Notes on a 64-residue minibinder for the PPC domain-containing protein from Actinomycetes

The binder covers a mostly β-stranded face of the target, with a glycine-rich loop at one side and basic loop residues around the margin. The strands offer greasy side chains, exposed backbone and a few polar groups, so the surface calls for a mixture of chemistries. The target is a PPC domain-containing protein from Actinomycetes; the sequence may be one domain of it. Every structure and every binding effect below was calculated; none was measured at the bench.

Target sequence: MLTQVTGQFGPVVVARLDPHADLLECLYEIARTNNMKAGVILSITGSLEHAVLQKFEKGSGNEDTIGVLEVEGPMEASGHGVIGIVDAPERGDVPFGVGGYVHGEPYVHVHLSVTSAEHNLVGHVMKGCRVRSHQPISHFTIMVAPVEGVALKHTIDGTPESGRRGVYHLLETTN
Starting binder sequence: MKRYIFKGLSYDDLEAIQKQVERAAKSGEDFEDFLKKITKKYGLEGQYDQAYEFFKKRYLEAAN

Predicted structure:
Amino acid sequence: MLTQVTGQFGPVVVARLDPHADLLECLYEIARTNNMKAGVILSITGSLEHAVLQKFEKGSGNEDTIGVLEVEGPMEASGHGVIGIVDAPERGDVPFGVGGYVHGEPYVHVHLSVTSAEHNLVGHVMKGCRVRSHQPISHFTIMVAPVEGVALKHTIDGTPESGRRGVYHLLETTN
Amino acid sequence: MKRYIFKGLSYDDLEAIQKQVERAAKSGEDFEDFLKKITKKYGLEGQYDQAYEFFKKRYLEAAN
């Protein structure tokens, strides 16, 4: 089954990233400056000098194991993702929420494919994906569309009795 | 390519730690003091050396 809300694409933001700029930080800035409560990262296209990607590793029991890959360029990159808002109001003392995430700030979730001389990799983007350009003006372009009329809430919710904080998405219509 | 392995964490945990590293750097908190607290908080004492190597770079970048 599923939960769904309907929104409408607003004007597409087309952005060119500067040499050495951090991809994730640029996406946060776009979300912030355009007041996005929901958005689609339609395309990420360009060359990276460095990438930091997360992926699952083989885990044990009920615990996840996360691998983090640092990859040196040059690389071609292709990606997409979603934008929302962090929903982590101050509630109790939980180890993961307030300290890392700030309620009401943008949430950015990107999967990126990178191709270098030695590797073809796909992963979840962390800070450290930096634009490569031999020129002072890059050809690294991203396209992001707001989804108007809805909010995508990256909700961090848990209680002390539950132990671990729940992380899920709430989908809401907005006025 | 360098690879770091973090057991018992989620993607969101790593993002949260990243944000806390940046705050510690900007506030001038000593990195080793900070990292000891974070590794205890997230259960990473057994992976301290990997956490040190991975997060030290990010601490230095954010302090700059």
């Amino acid at each position: 089954m599923l939960t769904q809300v309907t929104g409408q694409f607003g004007p597409v933001v087309v952005a060119r990233l500067d040499p050495h700029a951090d991809l994730l930080e640029c996406l946060y800035e776009i979300a912030r400056t355009n007041n996005m409560k929901a958005g689609v990262i339609l395309s990420i296209t360009g060359s990276l000098e460095h990438a930091v990607l997360q992926k699952f590793e083989k885990g044990s029991g009920n615990e996840d194991t996360i691998g983090v890959l640092e990859v040196e360029g040059p690389m071609e990159a292709s990606g997409h993702g979603v934008i929302g808002i962090v929903d982590a109001p101050e509630r109790g003392d939980v180890p993961f929420g307030v300290g890392g995430y700030v309620h009401g700030e943008p949430y950015v979730h990107v999967h990126l494919s990178v191709t270098s001389a030695e590797h073809n990799l796909v992963g979840h983007v962390m800070k450290g994906c930096r634009v490569r350009s031999h020129q002072p003006i890059s050809h690294f372009t991203i396209m992001v569309a707001p989804v108007e009329g809805v909010a995508l809430k990256h909700t961090i919710d848990g209680t002390p009795e539950s132990g671990r904080r729940g992380v899920y998405h709430l989908l809401e219509t907005t006025n | 390519m360098k690879r770091y392995i973090f057991k018992g964490l989620s993607y969101d945990d790593l993002e949260a730690i990243q944000k806390q590293v940046e705050r510690a750097a900007k506030s001038g908190e000593d990195f080793e003091d900070f990292l000891k607290k974070i590794t205890k908080k997230y259960g990473l004492e057994g992976q301290y050396d990997q956490a040190y190597e991975f997060f030290k770079k990010r601490y230095l970048e954010a302090a700059n």

In the starting model, the binder's first strand (Lys2 to Phe6) paired backbone to backbone with target residues Ile66 to Glu70. Its first helix crossed Gln54, Ile66, Tyr101 and His124, and reached Gly100 and Lys127. From the third helix, Phe54 sat against Val52, Val68 and Met126, while Lys57 and Arg58 formed salt bridges with Glu70. Each step below was compared with the reference, meaning the best design up to that point.

1. Step 1 tested F6L/R58K, and the result was a large predicted loss, so the starting design stayed as the reference. Phe6, in the binder's first strand, had paired with the backbone of target Ile66 and covered Val68; Arg58, in the third helix, had bridged to Glu70. The model gave no reliable placement for the double mutant, so its new contacts cannot be read. Leucine is smaller than phenylalanine and has no ring, which may have mattered, but this pair alone could not assign the blame.

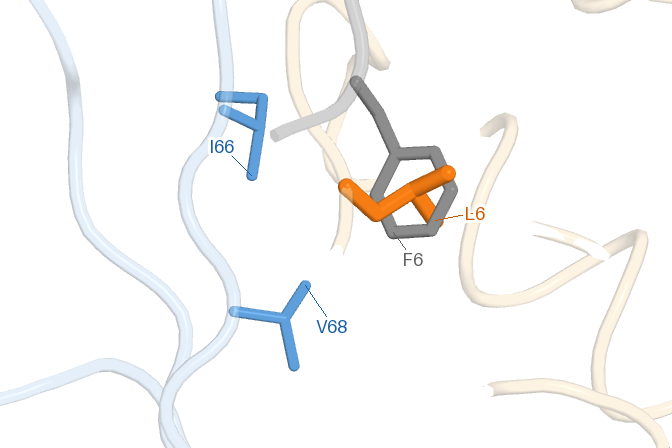
Close-up of F6L laid onto the earlier design's pose, with the old side chain in gray, the new one in orange and target residues Ile66 and Val68 in blue. Only one of the repeated predictions is pictured each time, with dashes for its possible hydrogen bonds; the text counts only contacts that most of the models share.

2. Step 2 combined D13Y/L14P in the first helix. A large predicted loss followed, and neither mutation was kept. Asp13 had formed a salt bridge with target Arg164, and Tyr13 made no lasting contact in its place. Pro14 still rested on Gln54 and Ile66, as Leu14 had, but the neighboring Asp12 lost its hydrogen bonds to Tyr101 and His154. Proline fits poorly inside a helix, so a disturbed helix is a likely contributor, alongside the lost charge pair.

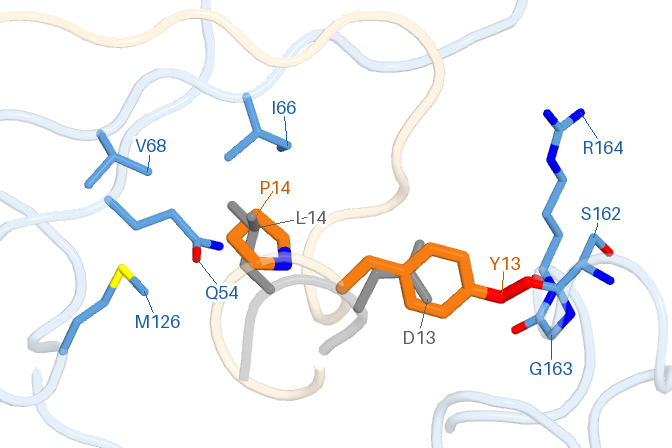
Close-up of D13Y and L14P near target residues Gln54, Ile66 and Arg164.

3. Step 3 was the single mutation E15D, a plain predicted gain that was carried forward into the reference. Glu15, in the first helix, had hydrogen-bonded to target Tyr28 and leaned on Tyr101. Asp15 gave up both and hydrogen-bonded to Gln54 and His124 instead. The two side chains carry the same charge and differ by one carbon in length, so the shorter reach probably suited this polar pair better.

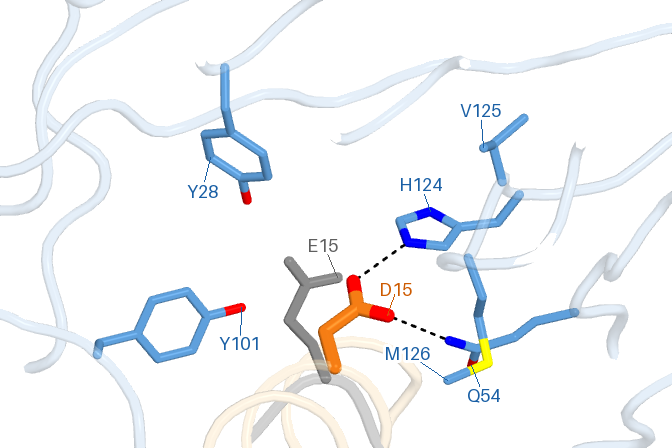
Close-up of E15D near target residues Tyr28, Gln54, Tyr101 and His124.

4. Step 4 tried R3H/Y42I and came out level with the reference, which was left as it was. Arg3, in the first strand, had a salt bridge with target Glu57 and covered Leu69; His3 hydrogen-bonded to Glu57 and still covered Leu69. Tyr42, in the second helix, had offered a backbone hydrogen bond to Arg164, whereas Ile42 only grazed Gly97 and Val98. A polar partner for Glu57 survived at position 3, which may be why little changed.

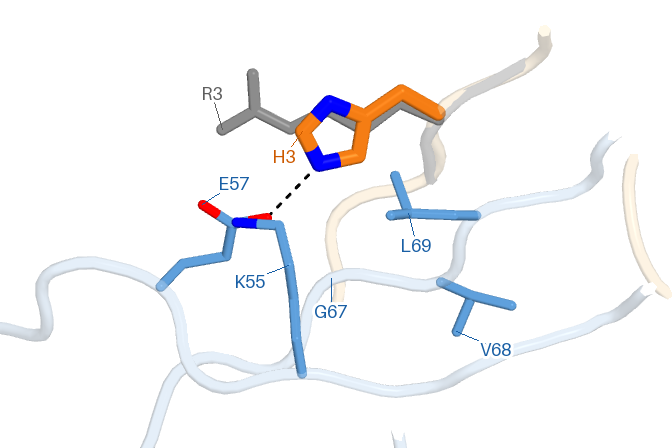
Close-up of R3H near target residues Lys55, Glu57 and Leu69.

5. Step 5 paired F6E/D12Y, for a large predicted loss; both were dropped. Phe6 had covered Val68, and Asp12 had hydrogen-bonded to Tyr101 and His154. The double mutant had no trustworthy placement, so what replaced those contacts is unknown. Putting a charged glutamate where a ring had met a greasy valine is a plausible problem, though D12Y was never separated from it.

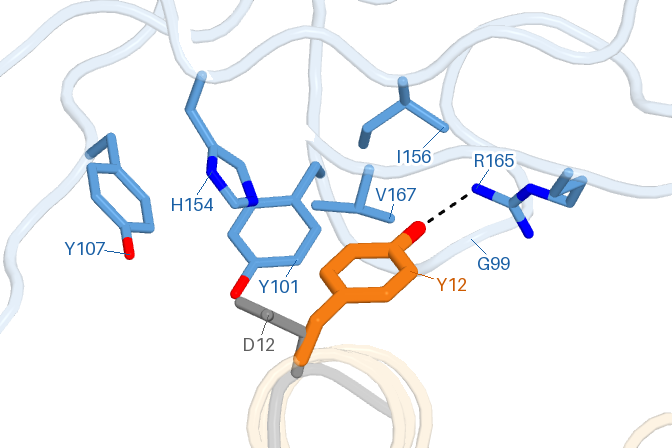
Close-up of D12Y near target residues Tyr101, Tyr107, His154 and Val167.

6. Step 6 made R58K alone, with no real predicted change, and the reference kept its arginine. In the reference, Arg58 bridged to target Glu70 and hydrogen-bonded to the backbone of Lys127. Lys58 kept the second contact and lost the first. Both side chains are long and positively charged, which fits the similar result. It also shifts suspicion for step 1 toward F6L, with the caution that step 1 was run before E15D was in place.

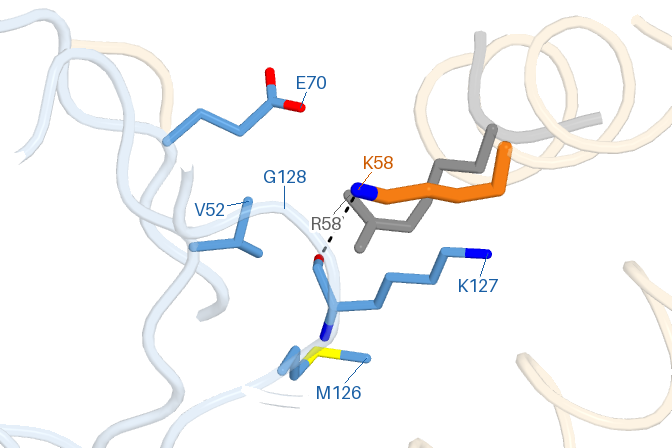
Close-up of R58K near target residues Glu70 and Lys127.

7. Step 7 introduced Y4I/G8W, and a predicted loss kept both out of the reference. Tyr4 had paired with the backbone of target Val68 while its side chain hydrogen-bonded to Glu70. Ile4 kept the pairing but lost contact with Glu70, as expected of a side chain with no polar group. Trp8, in the loop after the strand, kept the backbone bond to Asp64 and added contact with Glu63. Phe54 also came away from Val52. The shares of the two mutations cannot be separated.

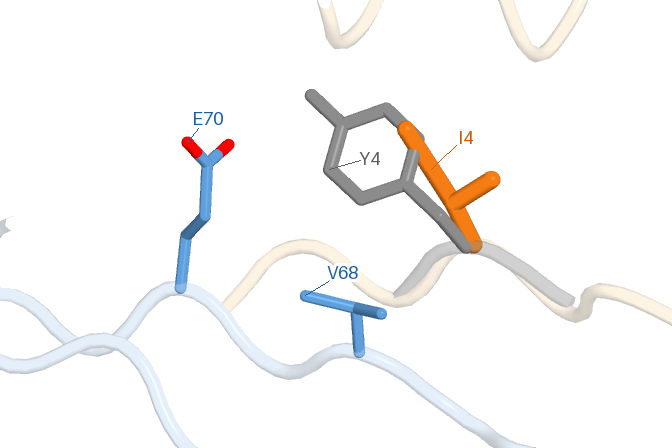
Close-up of Y4I near target residues Val68 and Glu70.

8. Step 8 joined Q20Y/F54Y; the outcome was a predicted loss, and the reference did not move. Gln20, late in the first helix, had rested on target Gly100. Tyr20 touched more of that loop, including Phe96 and Gly99, and hydrogen-bonded to its backbone. Phe54, however, had covered Val52, Val68, Glu70 and Met126, and Tyr54 held only Val68. The added hydroxyl may suit that greasy patch poorly, but the pair was not split, and Asp15 also lost its bond to Gln54.

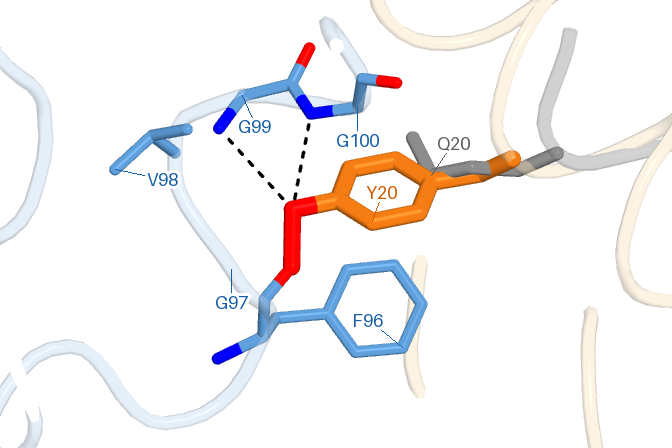
Close-up of Q20Y near target residues Phe96, Gly99 and Gly100.

9. Step 9 replaced the first-helix aspartate with D12W, and the prediction barely shifted, so Asp12 remained. Asp12 had hydrogen-bonded to target Tyr101 and His154. Trp12 gave those up and spread over Tyr107, His109, His124, His154 and Val167, with a backbone hydrogen bond to Tyr101. Broad aromatic contact seems to have made up for the lost polar bonds, without improving on them.

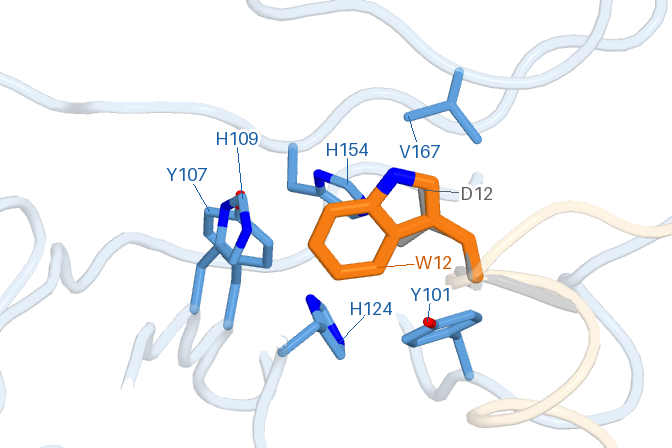
Close-up of D12W near target residues Tyr101, Tyr107, His124, His154 and Val167.

10. Step 10 was L9F, again predicted to be on a par with the reference, which kept Leu9. This loop residue only brushed target Asp64, Ile66 and Arg164. Phe9 gained a backbone-to-backbone hydrogen bond with Asp64, but its larger side chain found no firm contact of its own. A position so lightly engaged would be expected to tolerate such a swap.

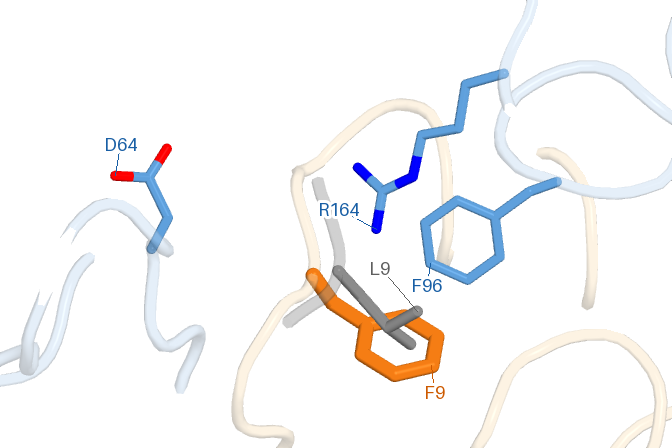
Close-up of L9F near target residues Asp64, Phe96 and Arg164.

11. Step 11 combined F6K/G8D and brought a large predicted loss, so neither went forward. Lys6 lost both the backbone pairing with target Ile66 and the cover over Val68, settling near Glu57 and Thr65. Asp8 lost Gly8's backbone bond to Asp64 and sat close to Glu63, another acid. Lost greasy contact at one site and like charges at the other could both have hurt; the step does not say which weighed more.

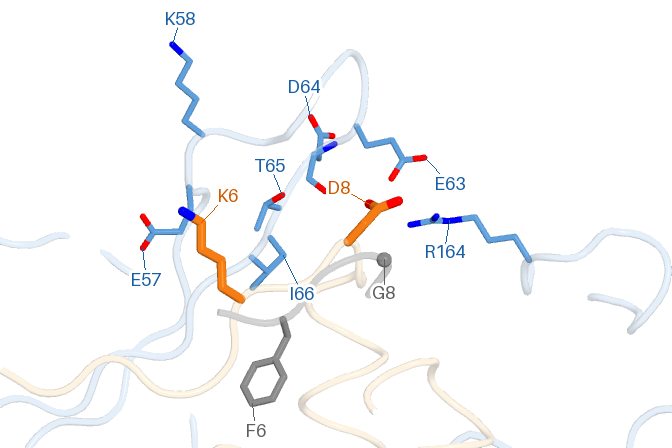
Close-up of F6K and G8D near target residues Glu57, Glu63, Asp64, Thr65 and Ile66.

12. Step 12 changed one loop residue, S10I, and the predicted loss was large; Ser10 was retained. Ser10 had only skimmed target Gln54 and Ile66, just ahead of the first helix. No dependable placement was found for the Ile10 version. The contacts do not explain so strong an effect from so slight a touch.

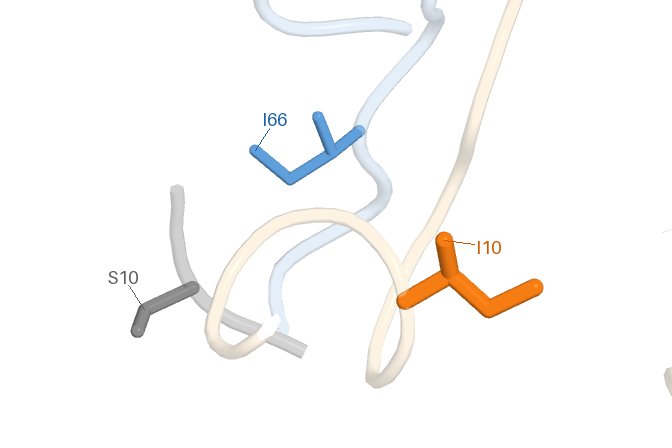
Close-up of S10I laid onto the earlier design's pose, near target residue Ile66.

13. Step 13 tested M1V/T39V and landed level with the reference, which stayed as it was. Met1, at the start of the chain, had covered target Leu69, Val71 and His119, and Val1 covered the same three. Residue 39, in the second helix, had no lasting target contact before or after. One greasy side chain standing in for another fits the flat result.

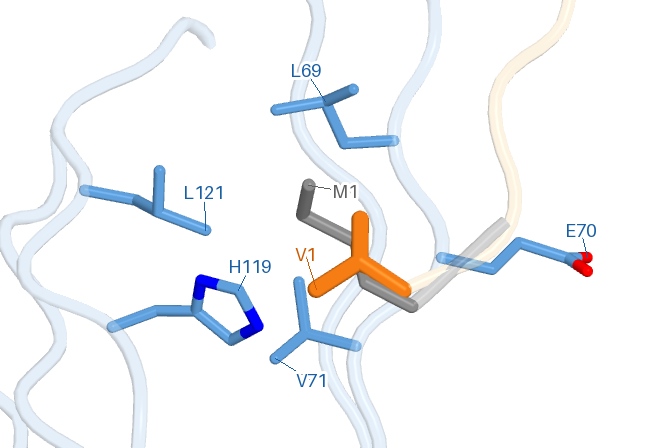
Close-up of M1V near target residues Leu69, Val71 and His119.

14. Step 14 made Y4H/D15N, with no meaningful predicted change, and neither was adopted. His4 kept everything Tyr4 had: the backbone pairing with target Val68 and the side-chain hydrogen bond to Glu70. Asn15 likewise kept Asp15's bonds to Gln54 and His124, although Phe54 lost Val52. Because asparagine is uncharged, hydrogen bonding may matter more than charge at position 15.

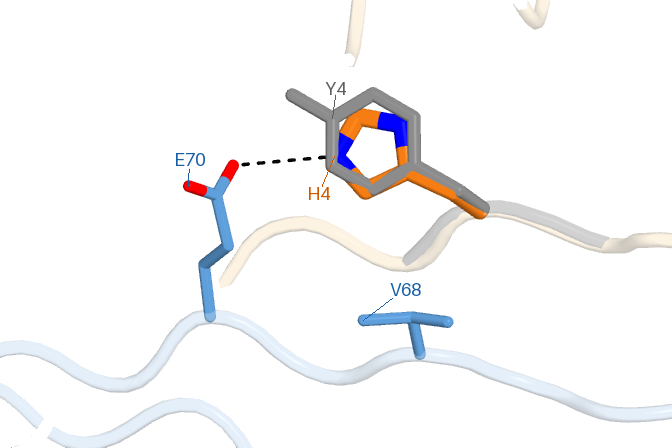
Close-up of Y4H near target residues Val68 and Glu70.

15. Step 15 was A16L in the first helix, a predicted loss that left Ala16 in the reference. Ala16 had sat against target Tyr101, and Leu16 reached Gly100 as well. Yet Gln20 came off Gly100, Asp15 lost its bond to Gln54, and Arg58 lost the backbone of Lys127. The bulkier side chain may have crowded the helix against the loop.

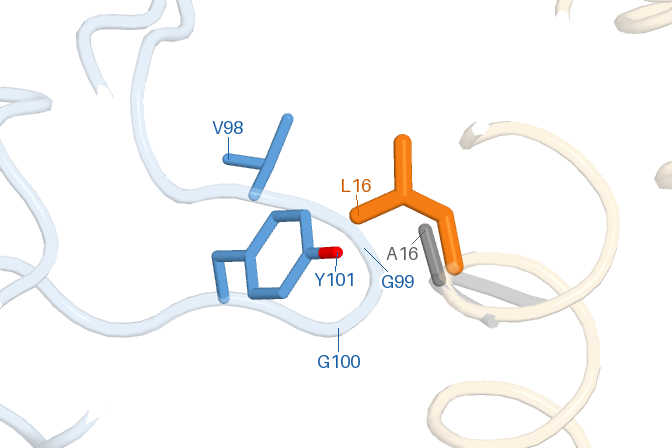
Close-up of A16L near target residues Gly99, Gly100 and Tyr101.

16. Step 16 returned to the loop with L9Q, and the prediction was much the same as for the reference, so Leu9 stayed. Gln9 still only brushed target Asp64 and Ile66. Elsewhere, Tyr4 gained contact with Val68 while Arg58 lost the backbone of Lys127. A polar side chain made little difference where the contact was already so light.

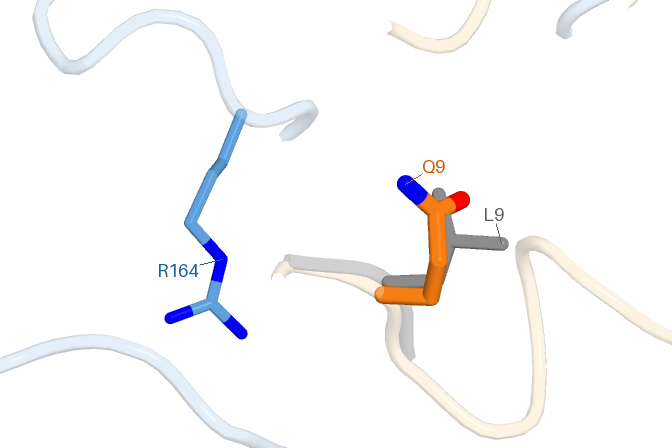
Close-up of L9Q near target residue Arg164.

17. Step 17 combined L9V/K57D, a plain predicted gain, and both mutations entered the reference. Val9 still touched the target only lightly, near Asp64, Ile66 and Arg165. Lys57, in the third helix, had formed a salt bridge with Glu70; Asp57 made no lasting contact. Tyr4 picked up contact with Val68. The contacts do not explain the gain, since a salt bridge was lost, and the two mutations were not tested apart.

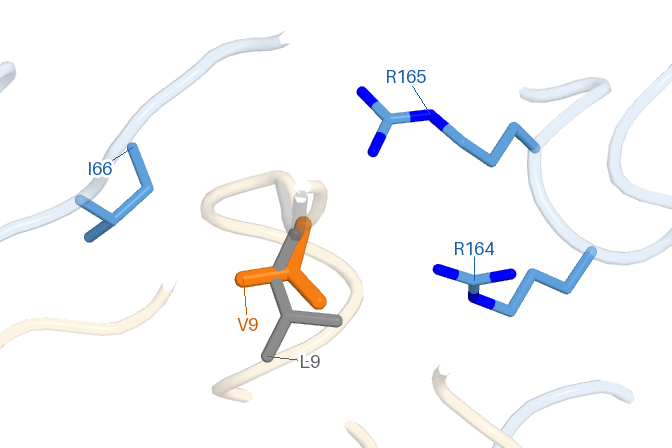
Close-up of L9V near target residues Ile66, Arg164 and Arg165.

The best design of the run was therefore the starting sequence with E15D/L9V/K57D, a large predicted gain over the start.

Final binder sequence: MKRYIFKGVSYDDLDAIQKQVERAAKSGEDFEDFLKKITKKYGLEGQYDQAYEFFKDRYLEAAN

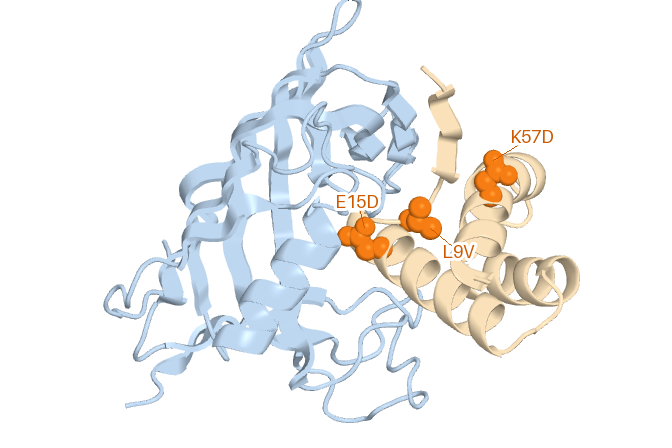
The whole final complex, with the target in pale blue, the binder in pale orange and the side chains that differ from the start as orange spheres.

What this target wants from a binder, as far as the predictions go, is a strand that pairs with Ile66 to Glu70 and a helix that crosses Gln54, Tyr101 and His124. Within the strand, they favor keeping phenylalanine at position 6 over Val68: leucine, glutamate and lysine all came with large losses, though always beside a second mutation. Position 4 seems to want a polar ring that can reach Glu70, since histidine held level, while isoleucine appeared in a losing pair. Positions 1 and 3 looked tolerant of a greasy and a polar replacement respectively.

In the helix, the predictions favor a short side chain that hydrogen-bonds to Gln54 and His124 at position 15, with aspartate the clearest choice. They favor small alanine over leucine at position 16, beside Tyr101. Position 12 accepted either aspartate or tryptophan. Proline inside this helix is best avoided, as is losing Asp13's salt bridge, though those two were tested only together.

At the edges, Ser10 is worth keeping even though its contacts do not show why. Gly8 is the safer choice in its loop, because tryptophan and aspartate both appeared in losing pairs. Phe54 suits the greasy patch of Val52, Val68 and Met126, and tyrosine there was part of another losing pair. Position 58 took arginine or lysine equally well. Position 9 was forgiving, and the salt bridge from Lys57 to Glu70 proved dispensable in the prediction, at least alongside L9V.